Scientist: An arginine sits on a loop just beyond two helical leucines in our target, a DNA-binding protein from Pseudomonadaceae. The binder we are mutating is a nanobody, and numbering runs sequentially along each chain.

The target sequence is: MGELMKKSPIGRERVGITDAARLLRVSVTELKDAIRQGKPVHGVQLPKAILIGAHYQFWLDELMAMELHQR

The starting nanobody, our first parent sequence, is: QVQLQQSGGGLVQAGGSLRLSCAASGRTDSIQTVGWFRQAPGKEREFVGGILWAIGYTTYADSVRGRFTISRDDAKATVYLQMNSLKPEDTAVYYCATSRRLKVEESPSSYGIWGQGTQVTVSS

Folding the sequences together gives this model.
């Protein structure tokens, strides 16, 4: 049901700010600040955030492509 | 260090269901992805499906899509593979494996820590 809005014909999905923050292991506040200021997270530049209404989203595949060393 | 302990499996008739478990212990906060793989006799390990640990995003091989479901119990640090509508060709040893990458990779070589394997046998 809700999956249609997250999946494109080629398998691209978007995630909102909460899921992005959990994936990157930072707070939502920290992630929003990084987006607004153009700053990296864990030393890696964020992909371009998508603004839909008042909400930030990211392409999941672009987040997955970030080369992070998580602790 | 991370250790993976698998459980579940066994013998089931075609059309039946089984649930496999993969319990992680140790430094489970280092896990980014969990992949499920299977290996039938005389064949190479093949990707079954995987999950991003943090957000529950799942992806599946075409051969199992719609029949198998991967889920996670965060409190138990355990990943499950629910296998429905089983077919004789699903007979294999099933493995779970972990990776530090954010991407669910289909190649076994991308995974560093492996469970011990669980036999699943589907009789006709």
């Amino acid at each position: 049901m809700g999956e249609l809005m997250k999946k494109s014909p080629i398998g691209r999905e978007r995630v909102g700010i909460t899921d992005a923050a959990r994936l990157l292991r930072v707070s939502v506040t920290e992630l929003k600040d990084a987006i607004r200021q153009g700053k990296p997270v864990h030393g890696v530049q964020l992909p371009k955030a998508i603004l839909i209404g008042a909400h930030y989203q990211f392409w999941l595949d672009e987040l997955m492509a970030m080369e992070l060393h998580q602790r | 260090q991370v250790q993976l302990q698998q459980s579940g499996g066994g013998l089931v008739q075609a059309g039946g269901s089984l649930r496999l478990s993969c319990a992680a212990s140790g430094r489970t906060d280092s896990i980014q992805t969990v992949g499920w793989f299977r290996q039938a006799p005389g064949k190479e390990r093949e990707f079954v499906g995987g999950i991003l640990w943090a957000i529950g995003y799942t992806t599946y091989a075409d051969s199992v899509r719609g029949r198998f479901t991967i889920s996670r119990d965060d409190a138990k640090a355990t990943v499950y593979l629910q296998m429905n509508s089983l077919k004789p060709e699903d007979t294999a040893v099933y493995y779970c494996a972990t990776s530090r990458r954010l991407k669910v990779e289909e190649s076994p070589s991308s995974y560093g820590i492996w469970g011990q394997g669980t036999q699943v046998t589907v009789s006709s």

Colleague: The structures and binding changes I describe are a computational model's predictions, not observations.

Scientist: Any binding penalty from L52I in CDR2 with K103M in CDR3?

Colleague: Yes, a predicted penalty. Neither this design nor the parent sequence has a reliable placement on the target, so contacts cannot explain it.

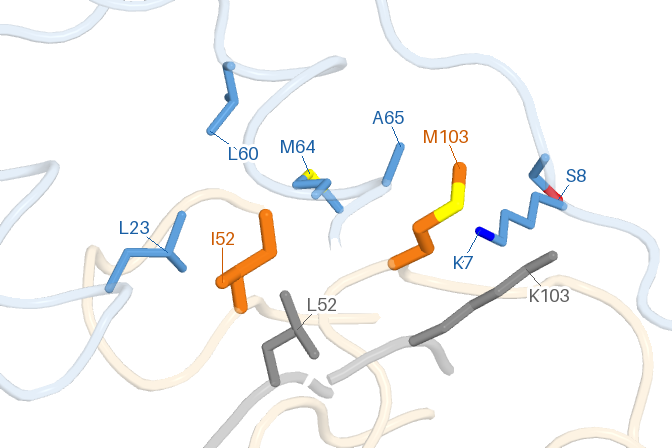
L52I and K103M, with old side chains gray, new ones orange, and target residues including L23, L60 and M64 blue. Dashes in these pictures mark polar contacts in a single prediction; some don't hold up in repeat predictions, and the text doesn't count them.

Scientist: Assume R100K is introduced in CDR3. Is binding predicted to drop?

Colleague: No, it's predicted to stay about level. The positive charge is retained, and the placement remains uncertain.

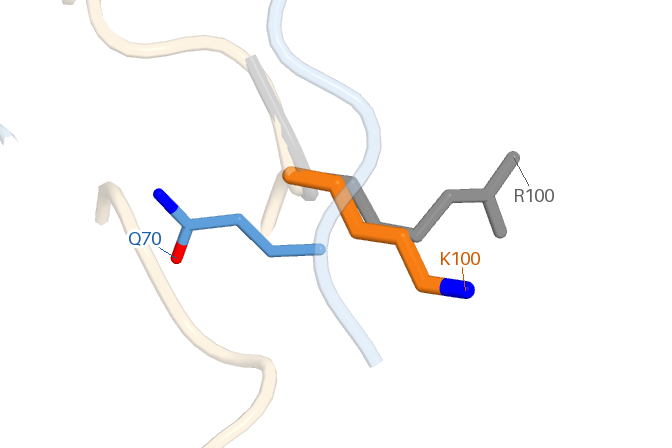
R100K with target Q70.

Scientist: Is binding lower or higher after L102E in CDR3?

Colleague: Lower, in the prediction. An acid replaces a hydrophobic side chain, but there is no dependable structure to show what it meets.

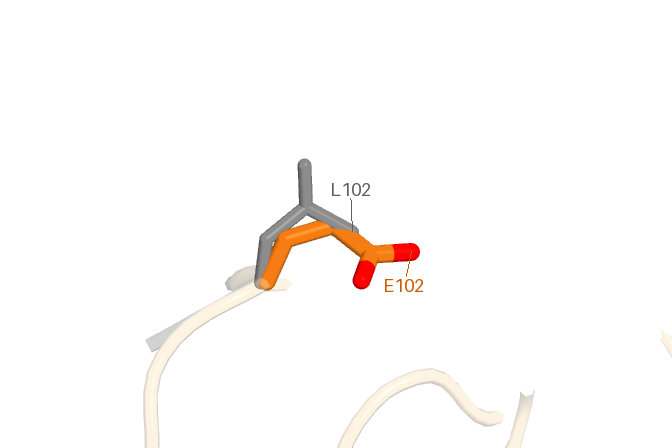
L102E, with the old binder laid onto the new pose and no target residue close enough to draw.

Scientist: Does the design with I55Y in CDR2 bind less or more avidly than the parent sequence?

Colleague: Less avidly, the model predicts. Tyrosine is bulkier, but with the placement unresolved, crowding is only a guess. We keep the starting sequence.

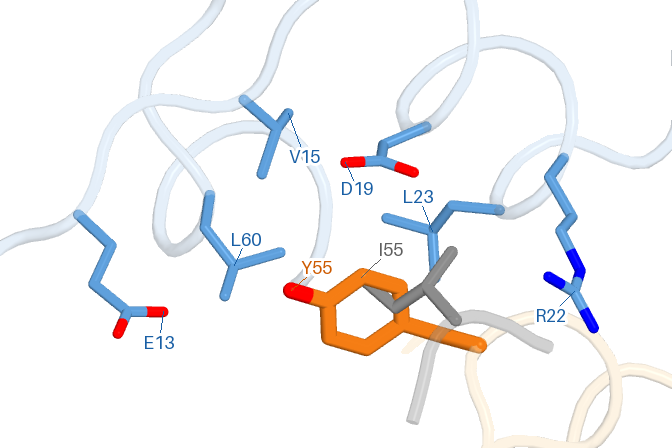
I55Y with target D19, R22, L23 and L60.

Scientist: If we make Q32R in CDR1 and T59H in CDR2, do we lose affinity?

Colleague: No, we gain predicted affinity, and this becomes the parent sequence. A credible complex emerges, with binder H59 resting against target I10. Binder R32 lies near target R25, although like charges normally repel. The mutations arrive together, so this design cannot separate their effects.

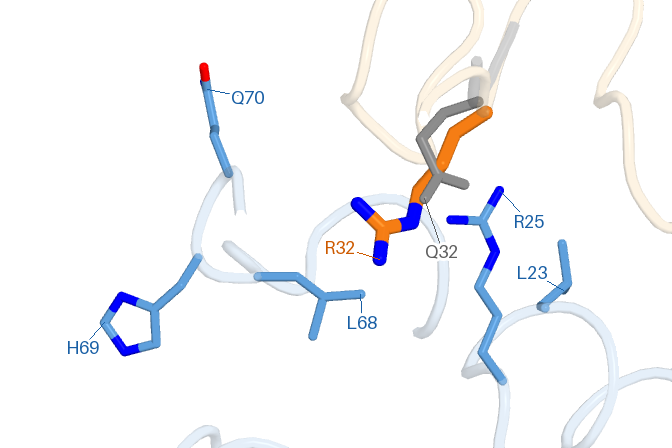
Q32R with target L23, R25 and L68.

Scientist: Any penalty from D29Q in CDR1 with S110G in CDR3?

Colleague: None; it's a predicted bonus, and both carry forward. Binder residue 29 makes a backbone hydrogen bond to target R25 before and after, while residue 110 has no lasting contact in either form. Elsewhere, binder L52 gains contact with target L60. Which mutation helps is unclear.

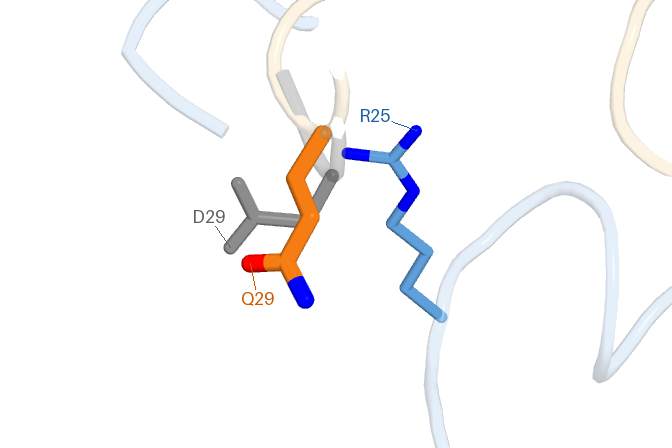
D29Q with target R25.

Scientist: Assume we restore two CDR1 residues with Q29D and R32Q. Is binding predicted to drop?

Colleague: Yes, it's predicted to drop. The backbone bond at binder position 29 survives. However, in the parent sequence, binder R32 hydrogen-bonds to the backbone of target L23 and lies against target R25, whereas glutamine only grazes R25. Binder L52 also loses target L60.

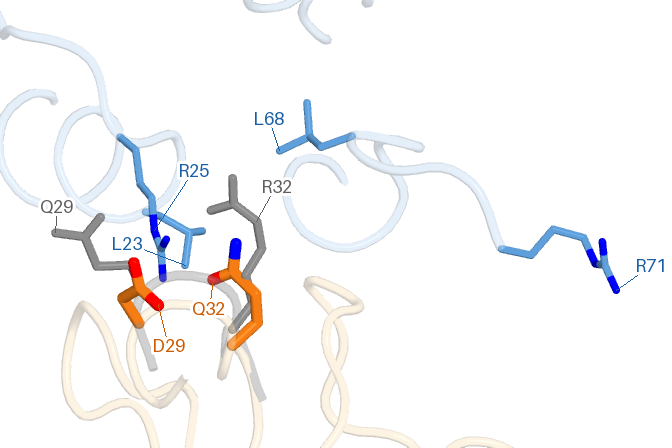
R32Q and Q29D with target L23, R25 and L68.

Scientist: Is binding lower or higher after R32Y together with Y57I in CDR2?

Colleague: Much lower, as modelled, and the nanobody can no longer be placed reliably. Besides R32, this removes binder Y57, which hydrogen-bonds to the backbone of target G11 and touches G11, E13 and L60. Either loss could be responsible.

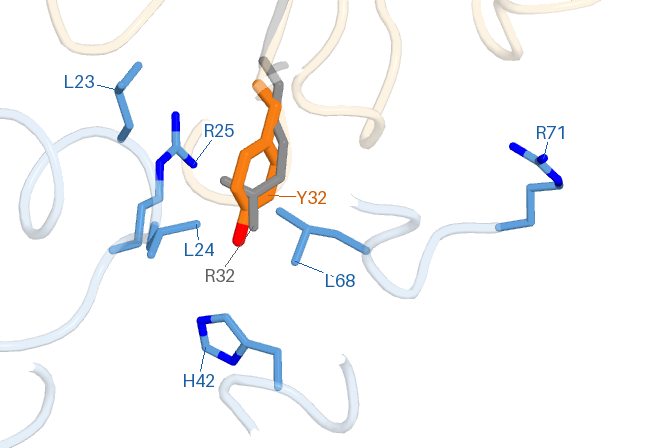
R32Y with target L23, L24 and R25.

Scientist: Does R32Q alone bind less or more avidly than the parent sequence?

Colleague: Less avidly, by prediction. Glutamine merely brushes target L23 and R25, and the hydrogen bond disappears. This isolates binder R32: its reach and its bond to the target backbone apparently outweigh the nearby positive charge.

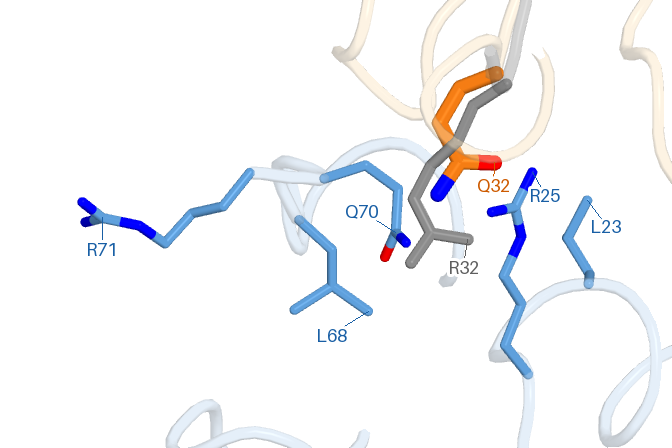
R32Q with target L23, R25 and Q70.

Scientist: If we make L102M, do we lose affinity?

Colleague: No, computed affinity rises, and this becomes the parent sequence. Leucine contacts only target L23, while methionine reaches L23, L24, M66 and L68. Its longer, flexible chain probably fits this hydrophobic patch better, enough to offset a lost backbone hydrogen bond between binder I31 and target R25.

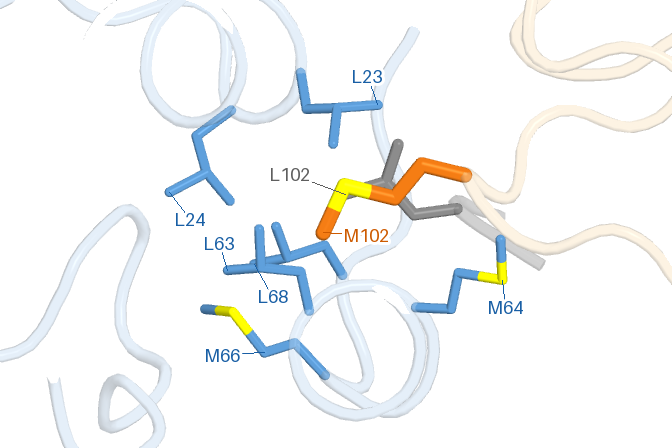
L102M with target L23, L24, M66 and L68.

Scientist: Any penalty from A54E in CDR2?

Colleague: None predicted, and no bonus either, so alanine stays. Alanine touches target L23, and glutamate adds contact with R22 and a salt bridge to R25. The cost of stripping water from those charges may cancel the benefit.

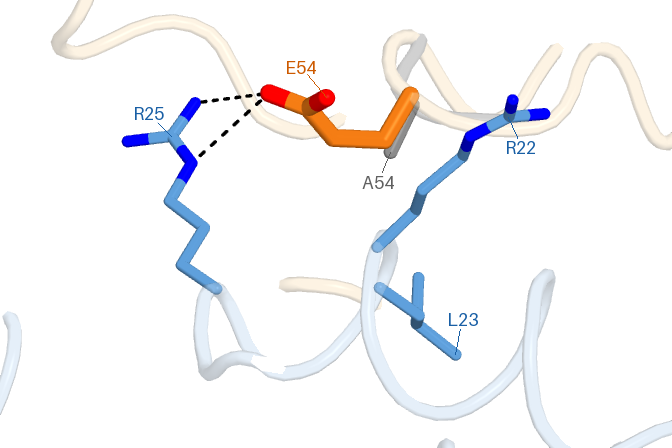
A54E with target R22, L23 and R25.

Scientist: Suppose L52Q and M102L are introduced. Is binding predicted to drop?

Colleague: Yes, a drop is predicted. Binder L52 sits against target L60 and M64, but glutamine meets L23 instead. Leucine at 102 keeps target L23 and L68 and adds M64, but gives up L24 and M66. Binder Y57 gains target I10, while framework residues D62 and R65 lose their hydrogen bonds to target S8. Poorer hydrophobic fit is plausible, though L52Q's share is unknown.

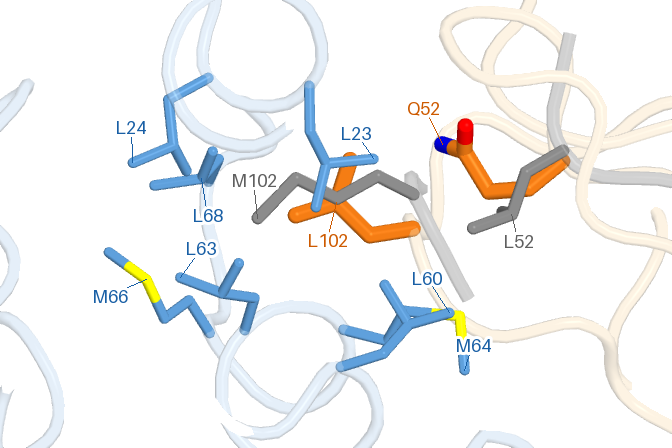
M102L and L52Q with target L23, L60, M64 and L68.

Scientist: Is binding lower or higher after R100K with M102L?

Colleague: Far lower, the model says. Binder residue 102 retains only target L23, residue 100 loses its faint touch on target Q70, and binder D62 loses its bond to target S8. Since R100K is neutral in the starting sequence, losing methionine is the likelier cause, though lysine may matter in this setting.

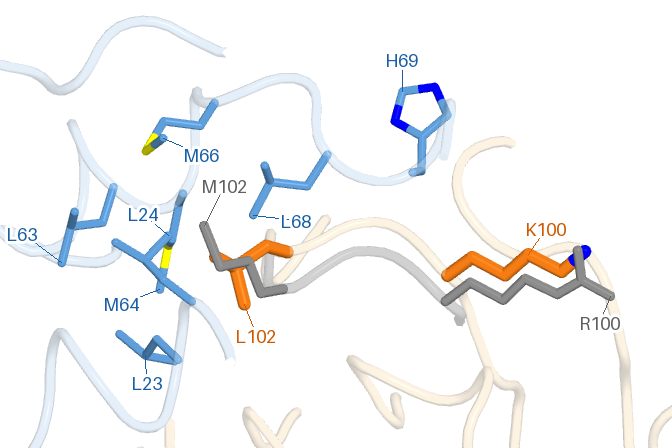
M102L and R100K with target L23, L24, M66 and L68.

Scientist: Does the R100I design bind less or more avidly than the parent sequence?

Colleague: About equally avidly, as computed, so arginine stays. Isoleucine settles against target Q70, which arginine only skims, but that contact seems to be worth little.

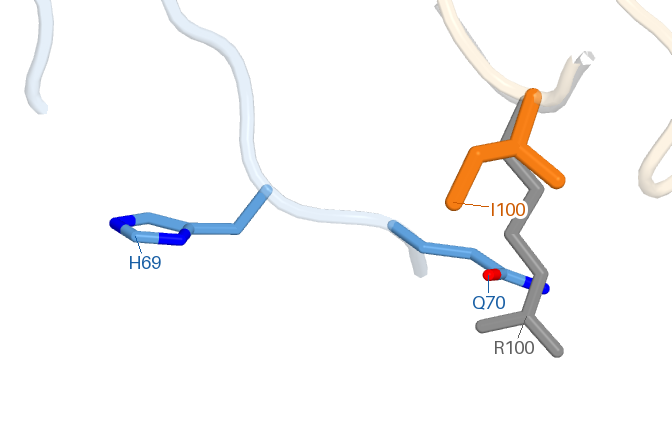
R100I with target H69 and Q70.

Scientist: If we make Y57S along with V104M in CDR3, do we lose affinity?

Colleague: Yes, predicted affinity falls sharply. Serine hydrogen-bonds to target E13, but forfeits tyrosine's bond to G11 and its packing across G11, E13, L60 and M64. Methionine at 104 presses on target I10, where valine only brushes I10 and M64. Binder M102 trades target M66 for M64, and binder K103 loses M64. Removing the ring probably hurts, although V104M may contribute.

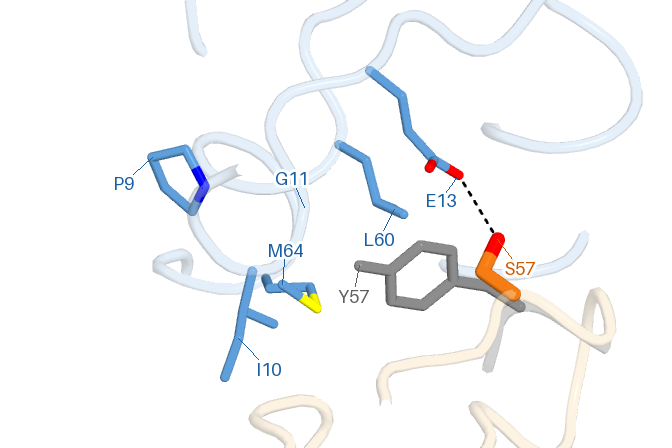
Y57S with target G11, E13, L60 and M64.

Scientist: Any penalty from H59L with K103F?

Colleague: Yes, a large predicted penalty. In the parent sequence, binder H59 lies against target S8 and I10, and binder K103 against target M64. The new design has no trustworthy placement, so contacts cannot assign the blame.

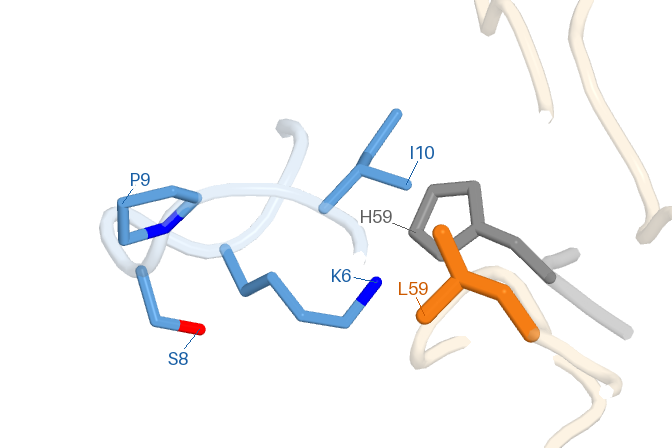
H59L with target K6, S8, P9 and I10.

Scientist: Which design comes out best overall?

Colleague: The one carrying D29Q, Q32R, T59H, L102M and S110G. It is predicted to bind far better than the start, with moderate confidence in its interface.

Its sequence is: QVQLQQSGGGLVQAGGSLRLSCAASGRTQSIRTVGWFRQAPGKEREFVGGILWAIGYTHYADSVRGRFTISRDDAKATVYLQMNSLKPEDTAVYYCATSRRMKVEESPSGYGIWGQGTQVTVSS

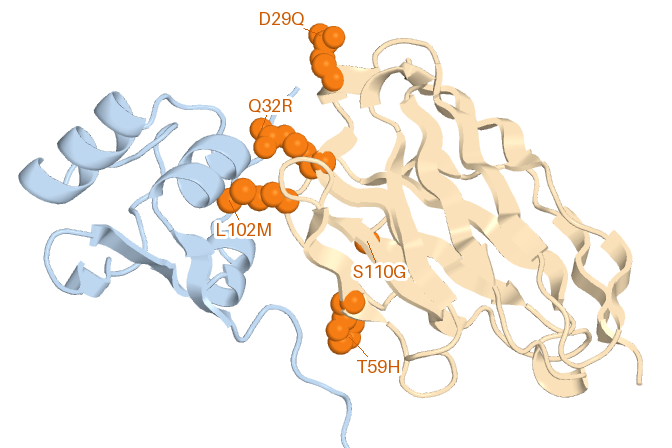
The final complex, with the target pale blue, the binder pale orange and side chains that differ from the start as orange spheres.

Scientist: So what does this target want from a binder?

Colleague: The predictions favor hydrophobic coverage flanked by hydrogen bonds to the target's backbone. The clearest evidence is for a flexible methionine at binder position 102, spanning target L23, L24, M66 and L68, and an arginine at 32, reaching the backbone of L23.

Paired mutations suggest keeping the binder's aromatic Y57 across target G11, E13, L60 and M64, its nonpolar L52 on L60 and M64, and its H59 on S8 and I10. Binder I55 and K103 extend the packing, D62 and R65 hydrogen-bond to target S8, and E106 forms a salt bridge with target K7, though the separate worth of these contacts is unknown.

The predictions disfavor glutamine at 32, leucine at 102 and the combinations that remove Y57 or H59, as well as glutamate at 102 and tyrosine at 55 in the starting sequence. An extra salt bridge from 54 or more packing from 100 brings no predicted gain.